# Substitutions in a nanobody directed at a DUF1871 protein

The target was a DUF1871 domain-containing protein from Paenibacillaceae, possibly one domain of a longer chain.

Target sequence: MNRELFTLVKKIINEWDPSGLLAIHCPEDEYHSEINEIIIYLESQENLKDDELGNYIYKIFKEYLEEQFNETREKSIEISQRIIKEINDETYYR

The site combined helices and loops, with leucines and isoleucines among glutamates and asparagines, and tyrosines near the C terminus. The binder was a 126-residue nanobody.

Starting nanobody: QVQLVESGGGLVQAGDSLRLSCAASGRTSALSYDGWFRQALGKEREFVAVINLLGGKTYYTDSVKGRFTISRDNAKNTVYLQMNSLKPEDTAVYYCARSLSYSRRLLSRPEGYDYWGQGTQVTVSS

Computed backbone of the complex, before any changes:
Amino acid sequence: MNRELFTLVKKIINEWDPSGLLAIHCPEDEYHSEINEIIIYLESQENLKDDELGNYIYKIFKEYLEEQFNETREKSIEISQRIIKEINDETYYR
Amino acid sequence: QVQLVESGGGLVQAGDSLRLSCAASGRTSALSYDGWFRQALGKEREFVAVINLLGGKTYYTDSVKGRFTISRDNAKNTVYLQMNSLKPEDTAVYYCARSLSYSRRLLSRPEGYDYWGQGTQVTVSS
Repeated sequence: MNRELFTLVKKIINEWDPSGLLAIHCPEDEYHSEINEIIIYLESQENLKDDELGNYIYKIFKEYLEEQFNETREKSIEISQRIIKEINDETYYR
Repeated sequence: QVQLVESGGGLVQAGDSLRLSCAASGRTSALSYDGWFRQALGKEREFVAVINLLGGKTYYTDSVKGRFTISRDNAKNTVYLQMNSLKPEDTAVYYCARSLSYSRRLLSRPEGYDYWGQGTQVTVSS
């Protein structure tokens, strides 16, 4: 498992908290399955375009959370854009 | 498995331009990054430039900023290094490298790369 990438995605997903589960004191690992699916998807895809990741995030969260997931596809695309921006963060490029 | 083959090296004069190509075969992923390194005679292999596939972000060592441009043609699975305003100090064997594993901390280090080409010589005479 790529811990650097997992930590990055977890921070973004937990700040989003798409079903409000962390706000009602569910454990911080509540979304770990969805986060793992996102990472596996990123590792498996070649030439991934921006909207493809967002559509995948929407699909995965809807599949895992069903009625507890009420966010829009557009919001999931925004979350994907944050993930891509953080992957490209210059802090580690010297 | 990935194979990398550099081409485009040669002997040029100071101020000239060259474009290096790195033809790759085999797997990439959205987390892949491709880099160029160089090794001058008697020196350690040093970082030149890197491009990540997700988002296309680039980074350069200070001595080549503004003169060199890394780019990638996804359809051809090929990465390029456009080298302008060449100086004798740019003389080296140039290597392309690829990693399939995300690690920001290692992008400018040889340890961050899993696959290497055989290198192409660039010689810049004064």

Nothing was measured: every structure and outcome here was computed. Each variant was made from, and compared with, the best design up to that point, called the parent sequence. All substitutions were in the nanobody's binding loops (CDR1 to CDR3), and numbering runs sequentially along each chain.

## Threonine in place of Ser29, proline in place of Ala30, methionine in place of Leu107

In CDR1, Ser29 lay against target Glu43, while Ala30 contacted target Leu42 and Leu48 and made a backbone hydrogen bond with Gln45. Leu107, in CDR3, rested on target Tyr93.

Computed against the parent sequence, the combination was negative for binding and was dropped. No reliable pose emerged. Proline lacks an amide hydrogen and restricts the backbone, so it may have disturbed the Gln45 pairing, though it was not tested alone.

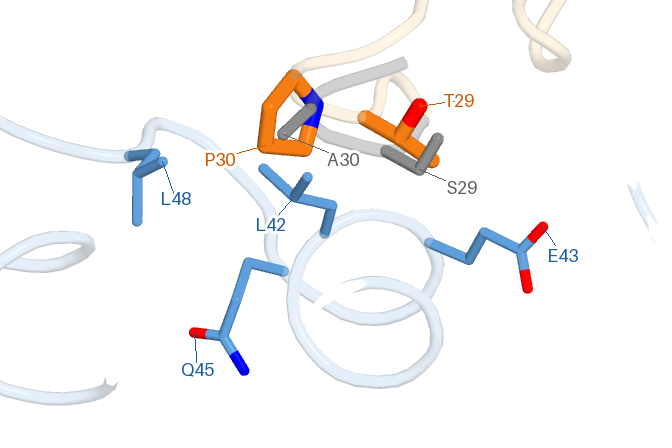
Proline at 30 and threonine at 29 near target Leu42, Glu43, Gln45 and Leu48, with old side chains gray, new ones orange and target residues blue. Here and below, any dashes link polar atoms that lie close in one sampled model; only those that persist from model to model count as bonds in the text.

## Threonine in place of Gly55, glutamate in place of Tyr59, leucine in place of Arg104

In CDR2, Gly55 grazed target Asn88 and Tyr59 lay on target Tyr93. Arg104, in CDR3, contacted target Tyr92 and hydrogen-bonded to the Glu86 backbone.

These substitutions appeared to impair predicted binding severely, and the complex could not be modelled with confidence. Trading a cation for an anion beside an acidic surface may have contributed.

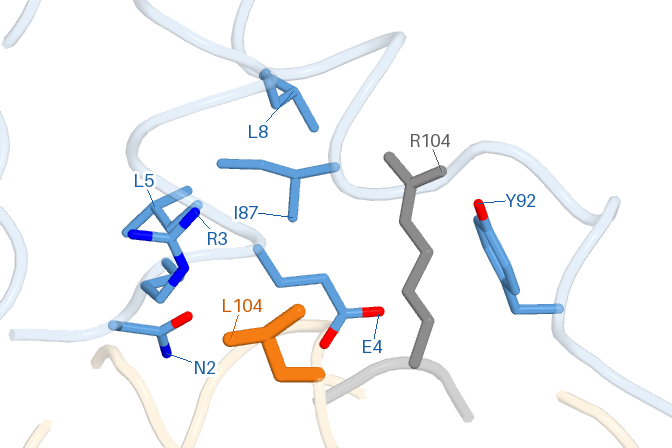
Leucine at 104, laid onto the parent's pose, near target Glu4, Ile87 and Tyr92.

## Leucine in place of Ser29, alanine in place of Asn52

Ser29 sat against target Glu43, and Asn52, in CDR2, hydrogen-bonded to target Asn88 and Tyr93.

This pair increased the nanobody's predicted affinity and was carried forward. Leu29 brushed target residues Glu43 to Glu46, Ala52 made no persistent contact, and binder Leu31 left Glu43. The contacts hardly explain the gain, but Asn52's hydrogen bonds were evidently dispensable here.

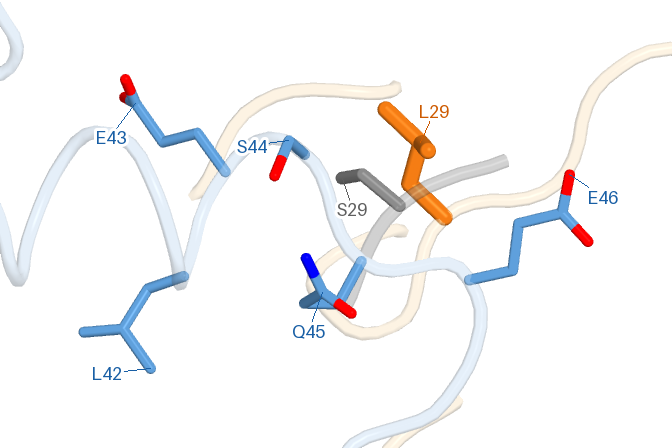
Leucine at 29 beside target Leu42 through Glu46.

## Arginine in place of Thr28, phenylalanine in place of Leu31, glycine in place of Tyr102

In CDR1, Thr28 skimmed target Glu46 and Leu31 contacted target Leu42 and Ile87. Tyr102, in CDR3, covered target Glu4, Leu5 and Ile87, its backbone hydrogen-bonded to Asn2.

The prediction was that these changes greatly weakened binding, and no credible pose remained. Removing the tyrosine ring while enlarging Leu31 probably spoiled the hydrophobic fit, although their effects cannot be separated.

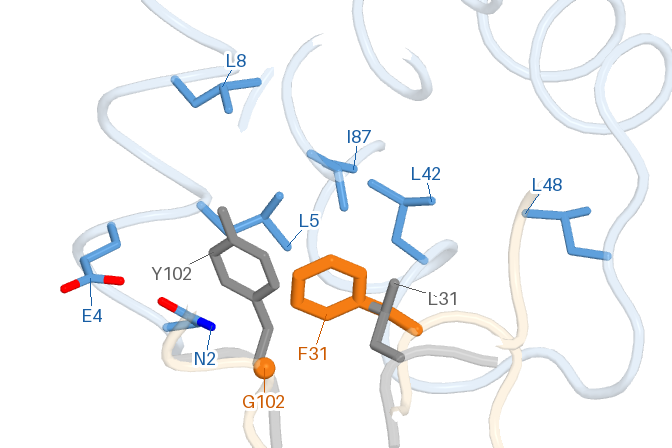
Phenylalanine at 31 and glycine at 102 among target Leu5, Leu8, Leu42, Leu48 and Ile87.

## Isoleucine in place of Leu107

In this parent sequence, Leu107 had no lasting contact with the target.

Modelled engagement of the target intensified, and the substitution was kept. Ile107 made no stable contact either, and binder Lys57 stopped packing against target Asn88, so the contacts offer no explanation. Isoleucine branches closer to the backbone and may have favored a useful CDR3 conformation.

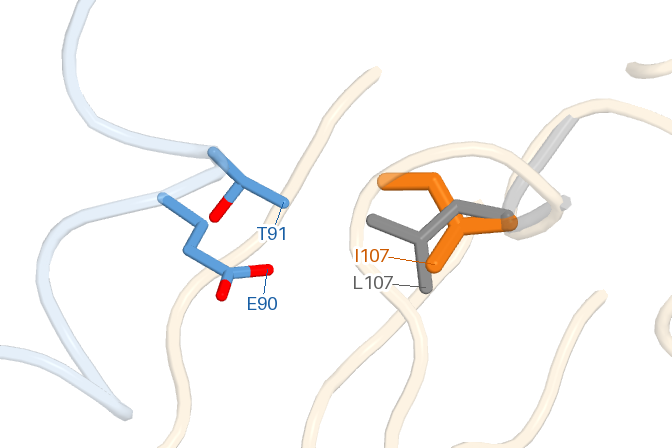
Isoleucine at 107 with target Glu90 and Thr91.

## Asparagine in place of Leu53, glycine in place of Ser99, glutamate in place of Asp114

Neither Leu53, in CDR2, nor Ser99 and Asp114, in CDR3, touched the target consistently.

The computed result was positive for binding, and this variant became the parent sequence. Of the new residues only Asn53 reached the target, grazing Glu46. However, binder Arg27 now formed a salt bridge with Glu46 and a hydrogen bond to the target's Ser44 backbone, while Leu29 and Ala30 gave up interactions with Glu46. This CDR1 rearrangement plausibly explains the gain, but cannot be assigned to any one substitution.

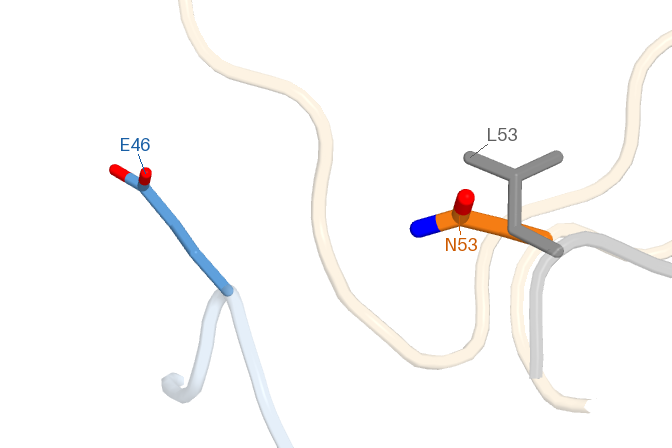
Asparagine at 53 near target Glu46.

## Serine in place of Leu29, alanine in place of Ile107

Leu29 lightly touched target Glu43 to Glu46, and Ile107 by now rested on target Tyr93.

The smaller side chains appeared to impair modelled binding badly. The pose shifted, with Ser29 on target Glu43 and Ala107 on Tyr92. Binder Asn53 gained a hydrogen bond to the target's Glu46 backbone, but Arg27 lost its hold on Ser44 and Glu46. Either larger residue may have been supporting the earlier orientation.

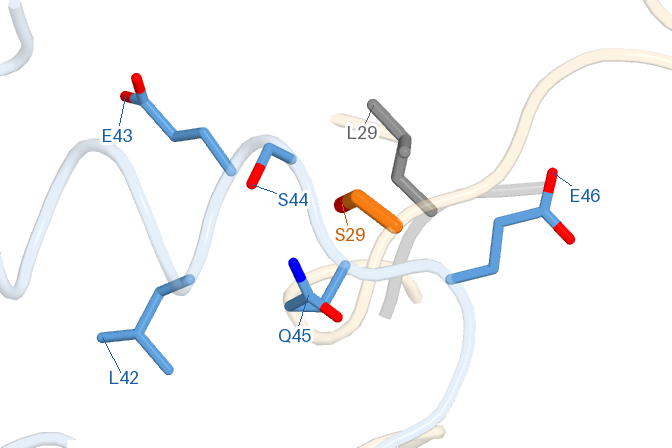
Serine at 29 alongside target Leu42 through Glu46.

## Asparagine in place of Asp34, phenylalanine in place of Tyr102

Asp34, in CDR1, had no regular target contact. Tyr102 lay across target Glu4, Leu5, Leu8 and Ile87, with its backbone bond to Asn2.

These conservative changes sharply decreased predicted affinity. Phe102 retained those interactions except with Leu8, and Asn34 stayed clear of the target. Binder Leu31 lost target Leu48 and Ile87, although Leu54 gained Ile84. The hydroxyl may have helped seat the ring, or Asp34 may have organized the loops from within.

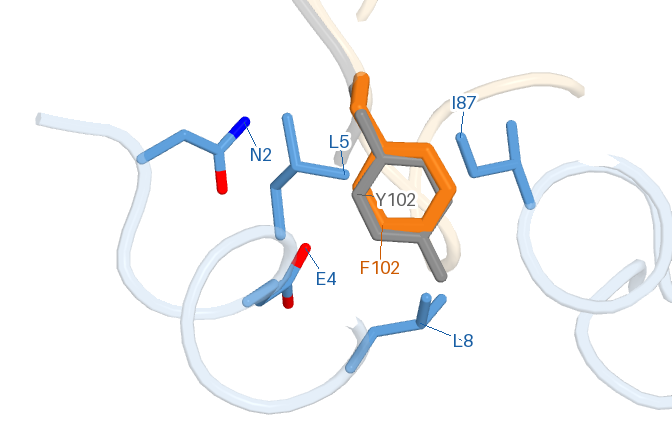
Phenylalanine at 102 with target Asn2, Glu4, Leu5, Leu8 and Ile87.

## Methionine in place of Leu31, aspartate in place of Ser101

Leu31 nestled among target Leu42, Glu43, Leu48 and Ile87. Ser101, in CDR3, hydrogen-bonded to target Asn2 and Glu43.

Binding was expected to be much weaker, and the variant had no dependable pose. Aspartate would set a carboxylate against Glu43 where a hydrogen-bond donor had been, a likely source of repulsion, though the more flexible methionine may also have fitted poorly.

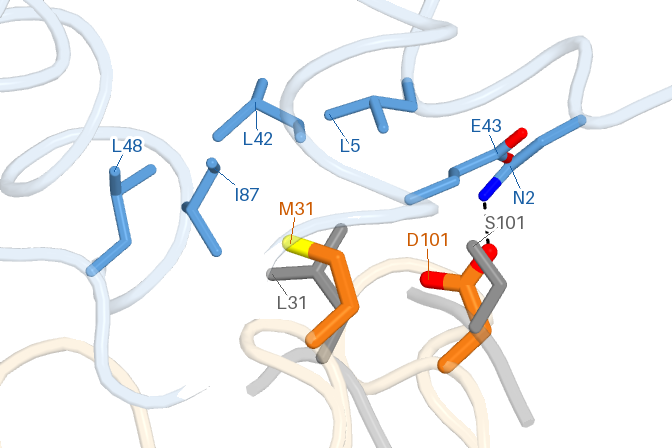
Methionine at 31 and aspartate at 101 near target Asn2, Leu42, Glu43, Leu48 and Ile87.

## Arginine in place of Leu54

Leu54, in CDR2, packed against target Leu48 and Asn88.

Predicted engagement of the target waned steeply. Arg54 kept that packing and added hydrogen bonds to Asn88 and the Leu48 backbone, but binder Leu31 lost Leu48 and Ile107 lost target Tyr93. I suspect the new bonds could not repay the cost of fitting a long, charged side chain into a partly hydrophobic spot.

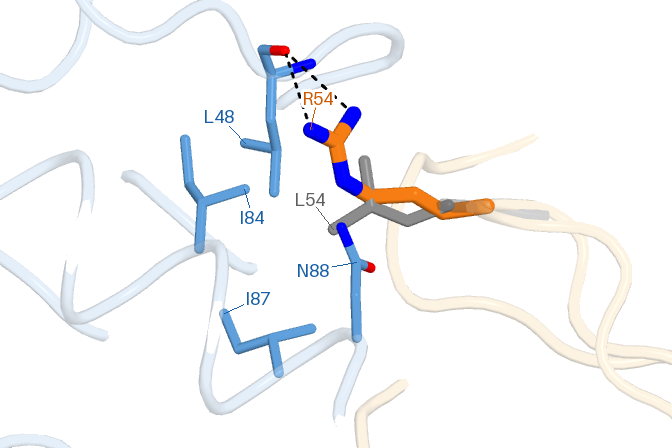
Arginine at 54 among target Leu48, Ile84, Ile87 and Asn88.

## Phenylalanine in place of Leu54, isoleucine in place of Thr58

Leu54 met target Leu48 and Asn88, whereas Thr58, also in CDR2, had no sustained contact.

Relative to the parent sequence, the computed effect was negative for binding. Phe54 reached further, adding target Ile84 and Ile87, and Ile58 stayed off the target. Wider contact did not mean a better fit: perhaps the rigid ring suited this spot less well, or position 58 affected the loop indirectly.

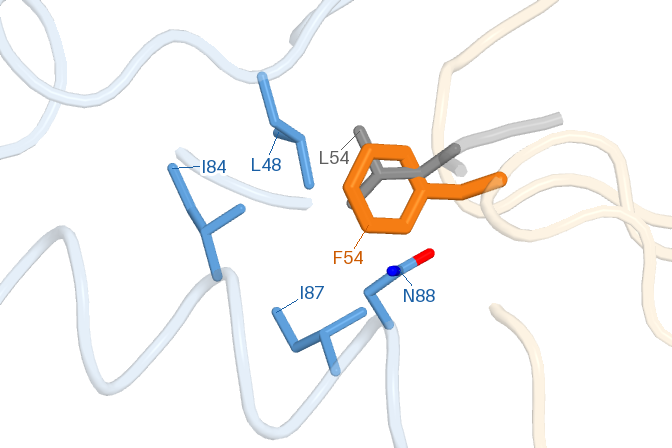
Phenylalanine at 54 with target Leu48, Ile84, Ile87 and Asn88.

## Lysine in place of Arg27, proline in place of Gly55, methionine in place of Tyr59

Arg27 paired with target Glu46 and the Ser44 backbone, Gly55 skimmed target Asn88, and Tyr59 lay on target Tyr93.

Together these appeared to impair predicted binding. Lys27 preserved the salt bridge but not the Ser44 bond, Pro55 pressed against Asn88, and Met59 lost Tyr93. Arginine's broad guanidinium can serve separate acceptors more readily than lysine's amine, and that loss or the missing aromatic contact could account for the decline.

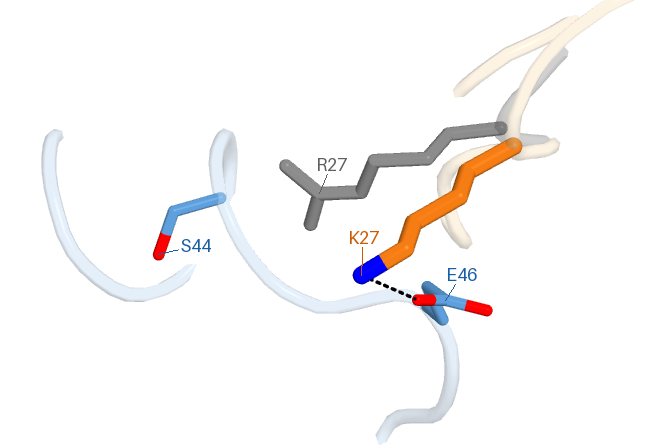
Lysine at 27 with target Ser44 and Glu46.

## Serine in place of Leu54, valine in place of Thr58, valine in place of Ile107

Leu54 contacted target Leu48 and Asn88, Thr58 made no lasting contact, and Ile107 rested on target Tyr93.

These changes lowered the nanobody's modelled affinity. Val107 kept Tyr93 and Val58 stayed away from the target, but Ser54 only brushed its partners, and binder Leu31 lost target Leu48. Serine was probably too small and polar to sustain the packing there, although it was not isolated.

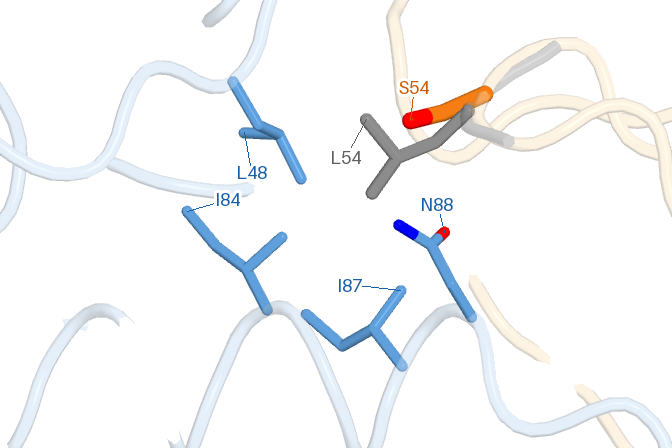
Serine at 54 facing target Leu48, Ile84, Ile87 and Asn88.

## Tryptophan in place of Arg104

Arg104 lay against target Tyr92, its backbone hydrogen-bonded to target Glu4.

This substitution was predicted to weaken binding greatly. Trp104 kept the backbone bond but exchanged Tyr92 for target Glu4, Glu90 and Tyr93. Binder Ala52 picked up Tyr92, while Leu54 lost target Leu48 and Ile107 lost Tyr93. As with the earlier leucine, a positive charge was removed near glutamates, and the bulky indole may also have displaced neighboring contacts.

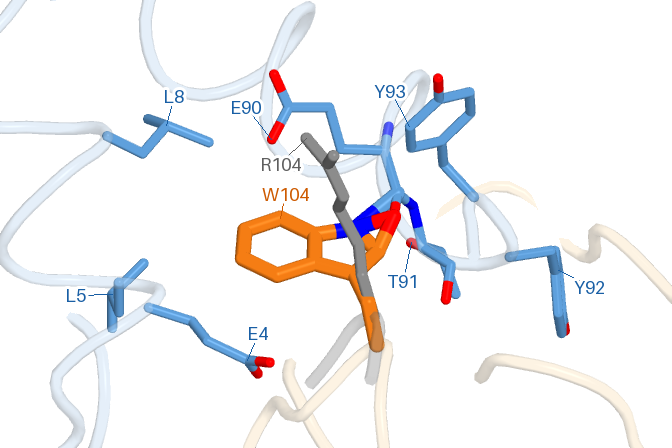
Tryptophan at 104 near target Glu4, Glu90, Tyr92 and Tyr93.

## Aspartate in place of Ala30, tryptophan in place of Leu54

Ala30 made a backbone hydrogen bond with target Gln45 and contacted Asn47 and Leu48. Leu54 shared Leu48 and also touched target Asn88.

Engagement fell drastically in the prediction, leaving no trustworthy pose. A carboxylate beside Leu48 and the acidic Glu46 loop seems unfavorable, and tryptophan may have been too large; either could have sufficed.

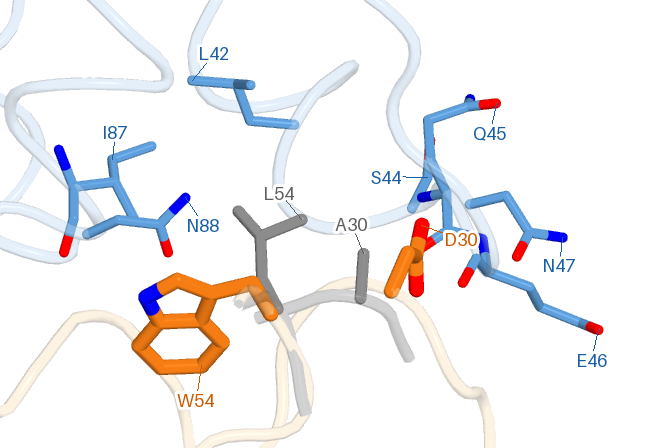
Aspartate at 30 and tryptophan at 54, laid onto the parent's pose, near target Gln45, Glu46, Asn47, Ile87 and Asn88.

## Serine in place of Leu29, leucine in place of Asn53, proline in place of Ser108

Leu29 brushed target Glu43 to Glu46, Asn53 grazed Glu46, and Ser108, in CDR3, had no consistent contact.

The computed outcome was strongly negative for binding. Ser29 settled on target Glu43, Leu53 skimmed Glu46 and Asn47, and Pro108 met Tyr93. Binder Ala30 gained a backbone bond with target Leu42, but Arg27 again lost Ser44 and Glu46. Both returns to Ser29 shared that loss, suggesting that leucine helped position CDR1.

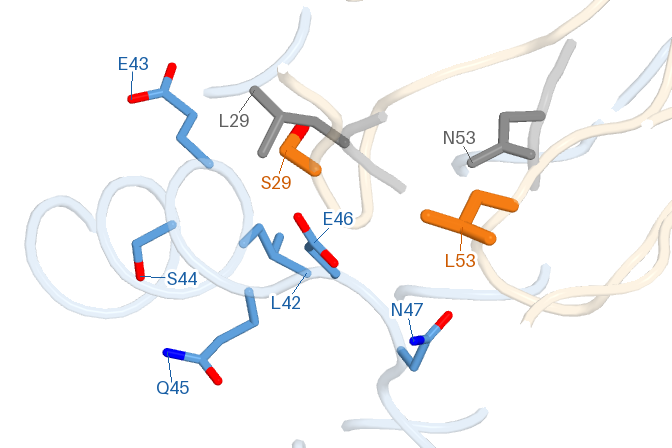
Serine at 29 and leucine at 53 beside target Leu42 through Asn47.

## What the predictions favor at this site

The best design carried Leu29, Ala52, Asn53, Gly99, Ile107 and Glu114. Its interface was modelled confidently, and its predicted binding was far better than that of the starting nanobody.

Final nanobody: QVQLVESGGGLVQAGDSLRLSCAASGRTLALSYDGWFRQALGKEREFVAVIANLGGKTYYTDSVKGRFTISRDNAKNTVYLQMNSLKPEDTAVYYCARGLSYSRRLISRPEGYEYWGQGTQVTVSS

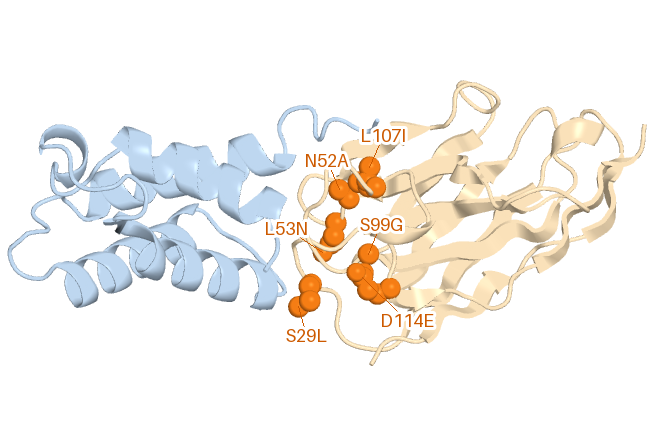
The final complex, target pale blue and binder pale orange, with side chains that differ from the start as orange spheres.

The predictions favored a hydrophobic center: binder Leu31 against target Leu42, Leu48 and Ile87, Tyr102 across target Leu5, Leu8 and Ile87, and Leu54 against target Leu48 and Asn88. Every variant replacing Leu54 fared worse, whether with a larger, smaller or charged residue.

Around this center they favored cations and hydrogen-bond donors: binder Arg27 at target Glu46 and Ser44, Ser101 at Asn2 and Glu43, and Ser103 and the Arg104 and Arg105 backbones at Glu4. They also favored a small Ala30 pairing with the target's Gln45 backbone, leucine at 29, arginine at 104 against target Tyr92, and Tyr59 and Ile107 on target Tyr93.

Arginine at 54 and tryptophan at 104 were each disfavored on their own. Acidic residues at 30, 59 or 101, proline at 30 and replacements for Leu31 or Tyr102 also look best avoided, though they were tested only alongside other substitutions.